# Reviewing a minibinder interface on alkylmercury lyase

A tryptophan on one of its helices is the most distinctive residue of this site on bacterial alkylmercury lyase. The site also includes the enzyme's N-terminal helix and several loops. All structures and binding changes described here came from computation, and none was observed experimentally.

Target sequence: MIDQDLTQQAFTTILKHFVATGRAPHYGELANALEVGMEEAREVQRAAVEASPIASCWLAHDTDHIESYAPFSNVPTQYLISVDGTRKWYGQCGMESLAVRWLFPGQEVVVESRCLDCGESIRVRARDEEILEIEPETAVGYMPSPFAASRVGSAAFN

Starting binder, a helical design of 90 residues: NEDLRYFAVQAYTESMKFYFNGGYTIDDFKEVMESIGDIILHYLEKNPELKEFRDKLEDFLEELEKADEEEVEEFIQRALDLFMEMLKEQ

Modelled complex:
Amino acid sequence: MIDQDLTQQAFTTILKHFVATGRAPHYGELANALEVGMEEAREVQRAAVEASPIASCWLAHDTDHIESYAPFSNVPTQYLISVDGTRKWYGQCGMESLAVRWLFPGQEVVVESRCLDCGESIRVRARDEEILEIEPETAVGYMPSPFAASRVGSAAFN
Amino acid sequence: NEDLRYFAVQAYTESMKFYFNGGYTIDDFKEVMESIGDIILHYLEKNPELKEFRDKLEDFLEELEKADEEEVEEFIQRALDLFMEMLKEQ
């Protein structure tokens, strides 16, 4: 069975590769980074994806290629993510897209998408825990801090 | 510790989804938090300088295991607070 330490190393390596390049590593790139063979890299990548219990981590159908690895998407989506003005990342939903900010500490992250209900453009600008701008201001469900009085509003952005 | 955020980002994101979405049970939340928590605990175990986070996460998971449906929103908020602290760790 795959070593848990190697699986966790793969976990962070995948995310760091997304941060640096905007895309997932190919399992050959993962093999090089982990200093393991190609087959072991494929196995540990699958283990890393399967060890994450969330619905937003998966391999492309019938392949060993990462298609989604939260908070990132490895394919273009409507969730366009910019960091300090560089548009290079994609998300699968609004919550994940906004979570990308946590992997770019101190930097300005902008998420652009379309409202899932009406198709209007949505733009959120954030830095660390602060939401700096929301357009339109009626777009909710990605606000930081507790919203105990309002648990609706994320569907249009998600 | 700069790498803690990489282990915490999925946990925070999933807690936000539970916070904003309905149609889940306490058992759904427990299952996800146990799986994510085990991943984070493995990392924290190897980084003794993060003992305070390890202790807090162990306590959280132990208490969550005993929680009932009426308590789910309380535990979601506690999860958000805990993972936010991890994301902000230098």

In the starting model, binder helix 1 ran across the site, helix 2 met target Q8 and P53, and helix 4 rested on the tryptophan, W102. Each variant was built from and compared with the best design so far, called the parent sequence. Edits always refer to the binder.

## D3->E/Y6->H

Binder D3 formed a salt bridge with target K16, and Y6 lay against target T12, L15, K16 and L103. These edits weakened predicted affinity. E3 touched T12 but lost the bridge, while H6 hydrogen-bonded to T12 and no longer reached L103. A smaller, more polar ring probably suited this leucine-lined patch poorly, though the lost bridge may have contributed.

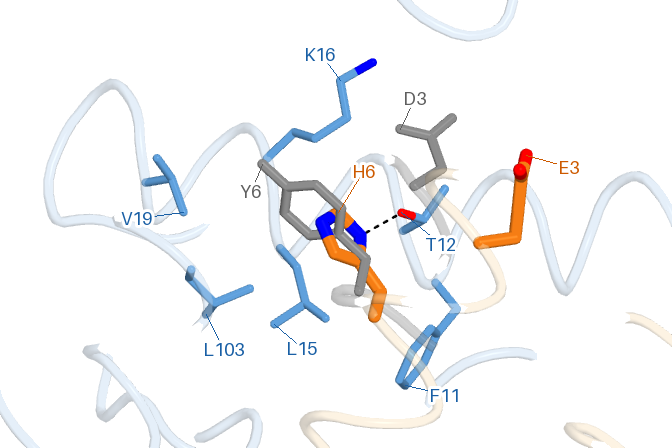
Y6->H and D3->E near target T12, L15, K16 and L103, with old side chains gray, new ones orange and target residues blue. In every panel, a dashed line is a polar contact in that particular model; a bond that most other predictions lack is treated as absent in the text.

## Q10->N/L87->F

Binder Q10 touched target F11, I54 and A70, with hydrogen bonds to S52 and the A70 backbone. L87 rested on target W102. The modelled hold was about as firm as before. The shorter N10 kept only F11, and F87 stayed on W102. Binder E14 picked up a hydrogen bond to S52, possibly offsetting the loss.

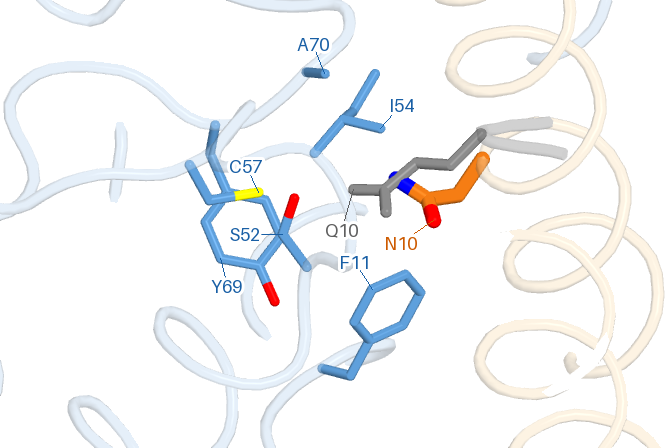
Q10->N beside target F11, S52, I54 and A70.

## V9->A/Q10->M/T13->V

Binder V9 contacted target P71, A99 and L103, Q10 made its two hydrogen bonds, and T13 met target E96 and A99. Introducing these edits kept predicted affinity about level. A9 touched W102 instead, M10 retained only F11, and V13 kept threonine's partners, as suited its similar shape. The glutamine's hydrogen bonds again seemed dispensable.

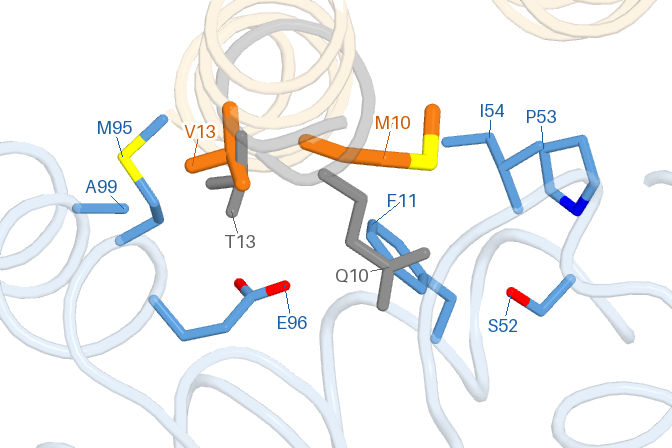
Q10->M and T13->V among target F11, I54, E96 and A99.

## Q10->V/Y12->W/L87->F

Binder Q10 sat between target F11, S52 and A70, while Y12 and L87 both leaned on target W102. Computed affinity came out essentially flat. V10 touched only F11, W12 added A99, and F87 remained on W102. Larger rings around the target's tryptophan brought no evident net benefit.

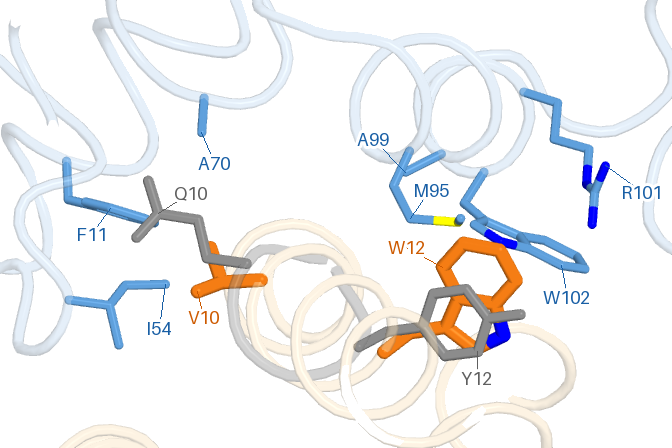
Q10->V and Y12->W with target F11, A70, A99 and W102.

## E14->M/Y19->R/I39->N

Binder E14 lay on target I54 and Y19 on target P146. I39 touched target A51 and hydrogen-bonded to Q8 through its backbone. Bearing these edits, the binder was predicted to bind more strongly, and it became the parent sequence.

M14 stayed on I54, R19 made no lasting contact, and N39 added a side-chain hydrogen bond to Q8. Binder V32 also came against I54. Replacing a charge beside that isoleucine with a hydrophobic chain plausibly helped, as might the extra hydrogen bond, but neither edit was isolated.

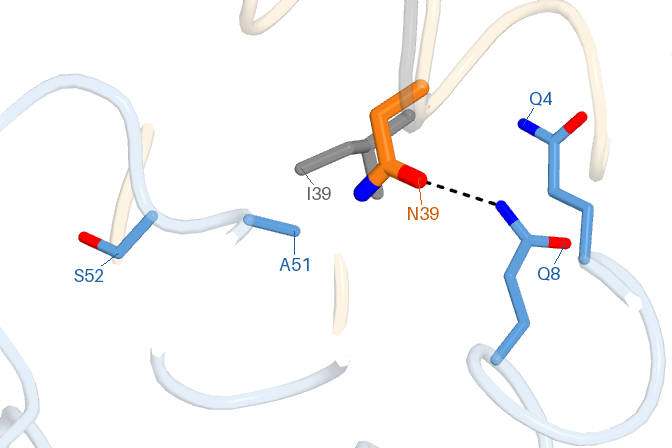
I39->N beside target Q4, Q8 and A51.

## K46->E/K88->L

Binder K46 and K88 formed salt bridges with target D5 and E129, respectively. This variant was expected to bind about as strongly as the parent sequence. E46 put a negative charge near D5, and L88 only grazed W102 and E129. Both bridges apparently mattered little, perhaps because water competes well for such charges.

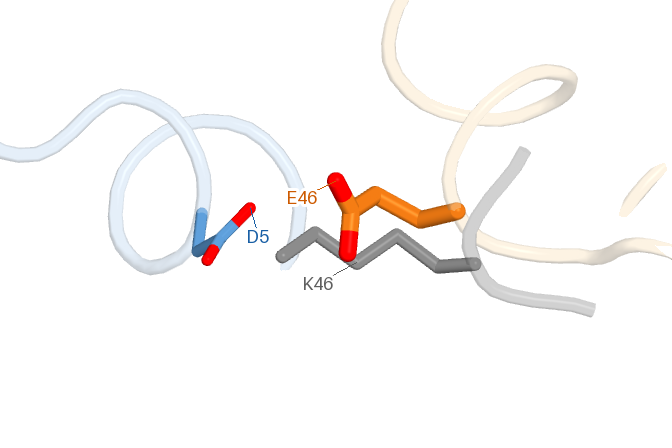
K46->E next to target D5.

## F7->S/T13->F/M84->R

Binder F7 rested on target Q8, F11 and T12, T13 on target M95 and E96, and M84 on target W102. Predicted affinity dropped, and the binder shifted on the target.

S7 scarcely reached F11, whereas F13 pressed against A70, P71, E96, S97 and A99. R84 kept W102 and hydrogen-bonded to the target N158 backbone. Losing the ring at 7 or crowding position 13 could explain the decline despite these new contacts.

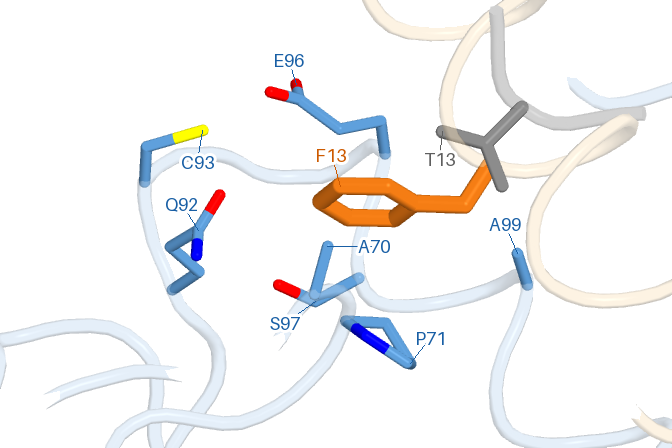
T13->F among target A70, P71, E96, S97 and A99.

## Y6->A/K17->Y

Binder Y6 covered target T12, L15, K16 and L103, while K17 touched target M95 and formed a salt bridge with E96. The modelled hold was looser than that of the parent sequence. A6 hardly reached the patch, and Y17 only brushed M95. Both the uncovered hydrophobic surface and the missing partner for E96 were plausible costs.

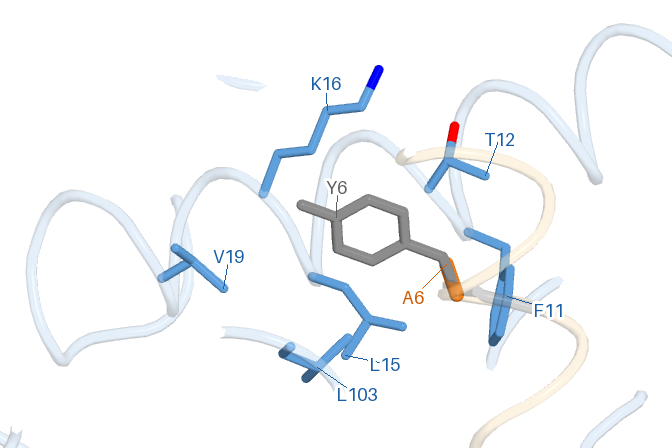
Y6->A facing target T12, L15, K16 and L103.

## Q10->R/K17->H

Binder Q10 now touched target F11 and A70 and hydrogen-bonded to the A70 backbone. K17 met target M95 and E96. Introducing this pair raised predicted affinity, making it the new parent sequence.

R10 kept F11 and the backbone bond, and H17 stayed on M95 while trading the E96 salt bridge for a hydrogen bond. Arginine can offer both a long stem to an aromatic ring and donors to a carbonyl, but such similar contacts did not clearly explain the gain or show which edit supplied it.

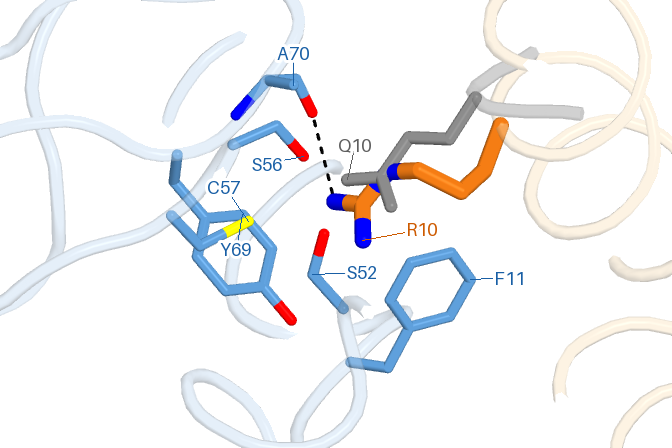
Q10->R near target F11, S52 and A70.

## D3->E/I36->L/N39->I

Binder D3 met target T12 and K16, I36 touched target P53, and N39 hydrogen-bonded to target Q8. Computed affinity showed little change. E3 preserved the K16 bridge and added a hydrogen bond to T12. L36 and I39 both reached F11 and A51, perhaps compensating for asparagine's lost side-chain bond. Tolerance of E3 here pointed toward H6 as the earlier liability.

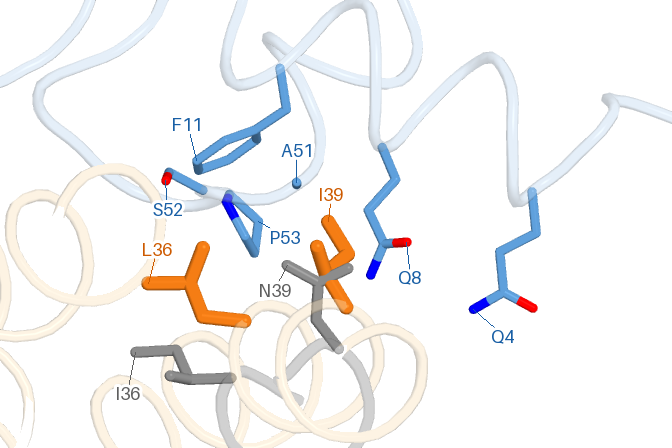
N39->I and I36->L around target Q8, F11, A51 and P53.

## F7->M/I36->L

Binder F7 lay across target Q8, F11 and T12, and I36 against target P53. With these edits, the binder was predicted to bind less strongly, although both new residues kept the same partners. Since L36 had just been tolerated, M7 was the likelier cause. A flexible chain may not have matched the flat ring's fit against F11.

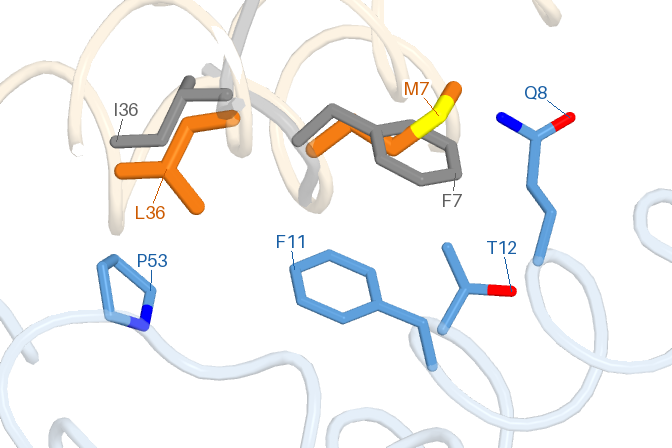
F7->M and I36->L with target Q8, F11, T12 and P53.

## Y6->F/M84->L/K88->N

Binder Y6 occupied the patch around target L15 and L103, M84 touched target W102, and K88 paired with target E129. Expected binding was comparable to that of the parent sequence. F6 kept all of tyrosine's partners, L84 stayed on W102, and N88 hydrogen-bonded to E129. Position 6 appeared to need its hydrophobic ring but not the hydroxyl.

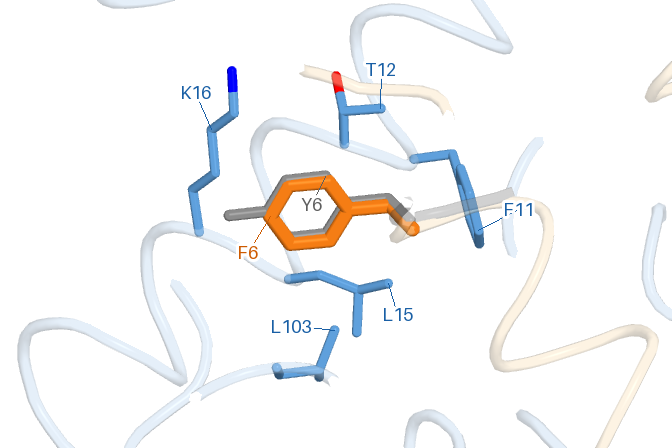
Y6->F against target T12, L15, K16 and L103.

## V32->S/N39->I

Binder V32 nestled against target P53 and I54, and N39 bonded to target Q8. These edits weakened predicted affinity. S32 largely withdrew from the loop, and I39 touched A51 while keeping the backbone bond to Q8. Binder M14 and S35 also lost contacts with I54 and P53, respectively. With I39 tolerated earlier, a polar serine beside this hydrophobic loop was the stronger suspect.

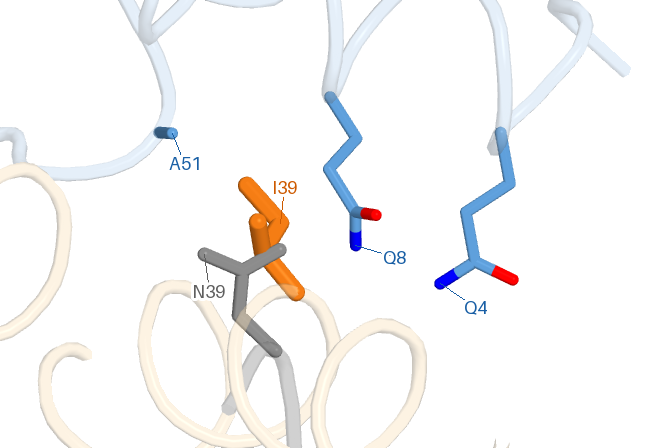
N39->I near target Q4, Q8 and A51.

## R10->W/G22->A/N39->L

Binder R10 engaged target F11 and the A70 backbone, N39 bonded to target Q8, and G22 sat in a loop without lasting target contact. The modelled hold was far looser.

W10 touched F11, S52 and P53 but lost the A70 bond, and L39 exchanged its side-chain bond for contact with F11. A22 still had no steady partner. These losses may have mattered, but glycine may also have allowed a loop shape that alanine resisted.

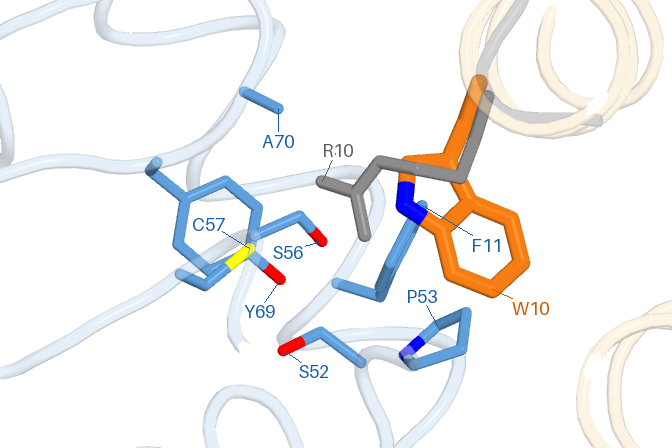
R10->W among target F11, S52, P53 and A70.

## V32->A/K88->R

Binder V32 touched target P53 and I54, and K88 paired with target E129. Introducing these edits left predicted affinity about where it was. A32 kept P53, binder H17 gained contact with I54, and R88 preserved the salt bridge. Alanine's tolerance suggested that polarity, more than small size, had counted against serine at 32.

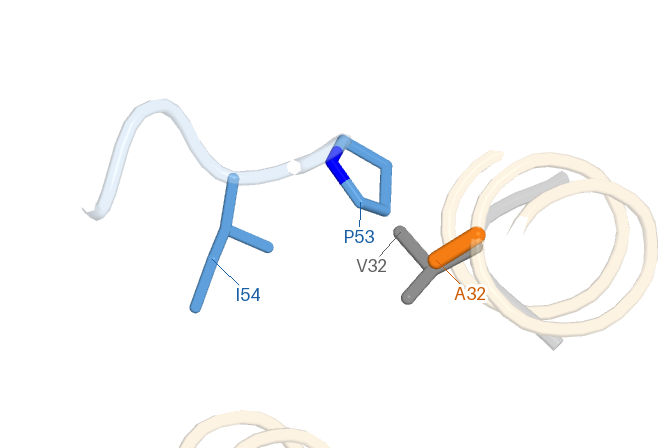
V32->A beside target P53 and I54.

## R10->L/F20->D

Binder R10 met target F11 and A70, while F20 lay on target M95, P144 and S145. Computed affinity went down, and the binder moved. L10 turned to P53 and I54, D20 kept only P144, and binder H17 lost its bond to E96. A carboxylate probably replaced the ring poorly on this largely nonpolar surface, though losing arginine could also have contributed.

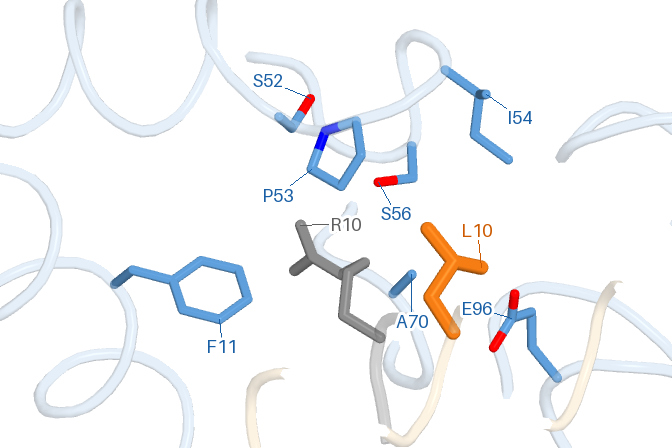
R10->L near target F11, P53, I54 and A70.

## Y12->F/G22->A/N39->T

Binder Y12 only skimmed target W102, G22 had no steady partner, and N39 hydrogen-bonded to target Q8. This variant was predicted to bind much less strongly. F12 and A22 made no lasting contacts, and T39 touched Q8 but kept only the backbone bond. Such modest changes hardly explained the drop. Both A22 variants fared very poorly, implicating the loop glycine, although both also replaced N39.

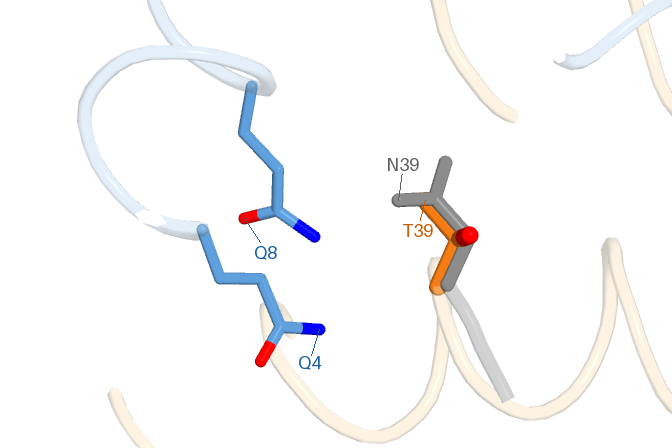
N39->T beside target Q4 and Q8.

## R5->Q/R10->K/T13->K

Binder R5 hydrogen-bonded to the target W102 backbone and touched P105. R10 bonded to the target A70 backbone, and T13 met target E96 and A99. Expected binding was far weaker than that of the parent sequence.

Both backbone bonds disappeared, with Q5 making only glancing contacts and K10 resting on F11 and P53. K13 gained a salt bridge with E96 and a hydrogen bond to S56, but binder H17 lost its own bond to E96. The new bridge apparently could not repay the combined losses.

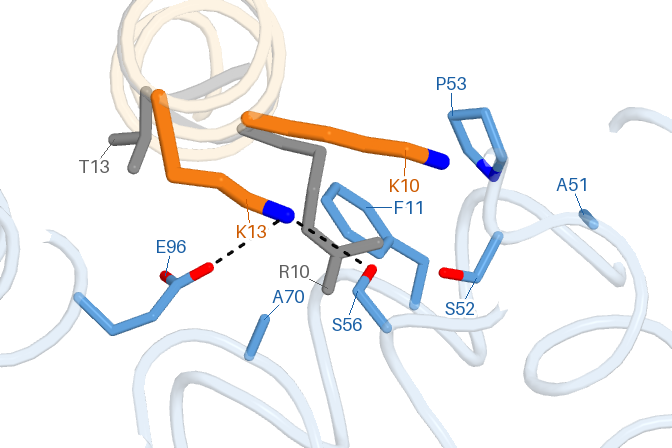
R10->K and T13->K among target F11, S56, A70 and E96.

## The resulting design

The best design carried Q10->R/E14->M/K17->H/Y19->R/I39->N. It was predicted to bind more strongly than the starting binder, and its interface was modelled with confidence.

Final sequence: NEDLRYFAVRAYTMSMHFRFNGGYTIDDFKEVMESIGDNILHYLEKNPELKEFRDKLEDFLEELEKADEEEVEEFIQRALDLFMEMLKEQ

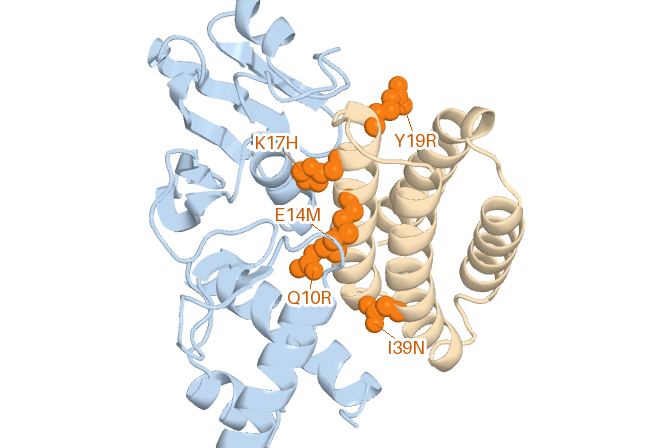
The whole final complex, with the target pale blue, the binder pale orange and side chains that differ from the start as orange spheres.

## What this target wants

Every variant combined edits, so individual preferences remained inferences. The predictions favored an interface carried by binder helix 1, with tyrosine or phenylalanine at 6 against target L15 and L103, phenylalanine at 7 against target F11, and phenylalanine at 20 against target M95 and P144. They also favored arginines at 5 and 10 reaching the target backbone at W102 and A70, a compact residue at 13, and histidine at 17 beside target E96.

Around target P53 and I54, the predictions favored nonpolar residues at binder 14 and 32. Asparagine at 39 suited target Q8, though isoleucine could be tolerated. Hydrophobic residues at 84 and 87 sufficed against target W102, and the salt bridges from 46 and 88 appeared optional.

The predictions argued against shrinking or replacing the hydrophobic rings at 6, 7 and 20, placing large side chains at 13, putting a polar residue at 32, or disturbing the binder's loop glycine at 22.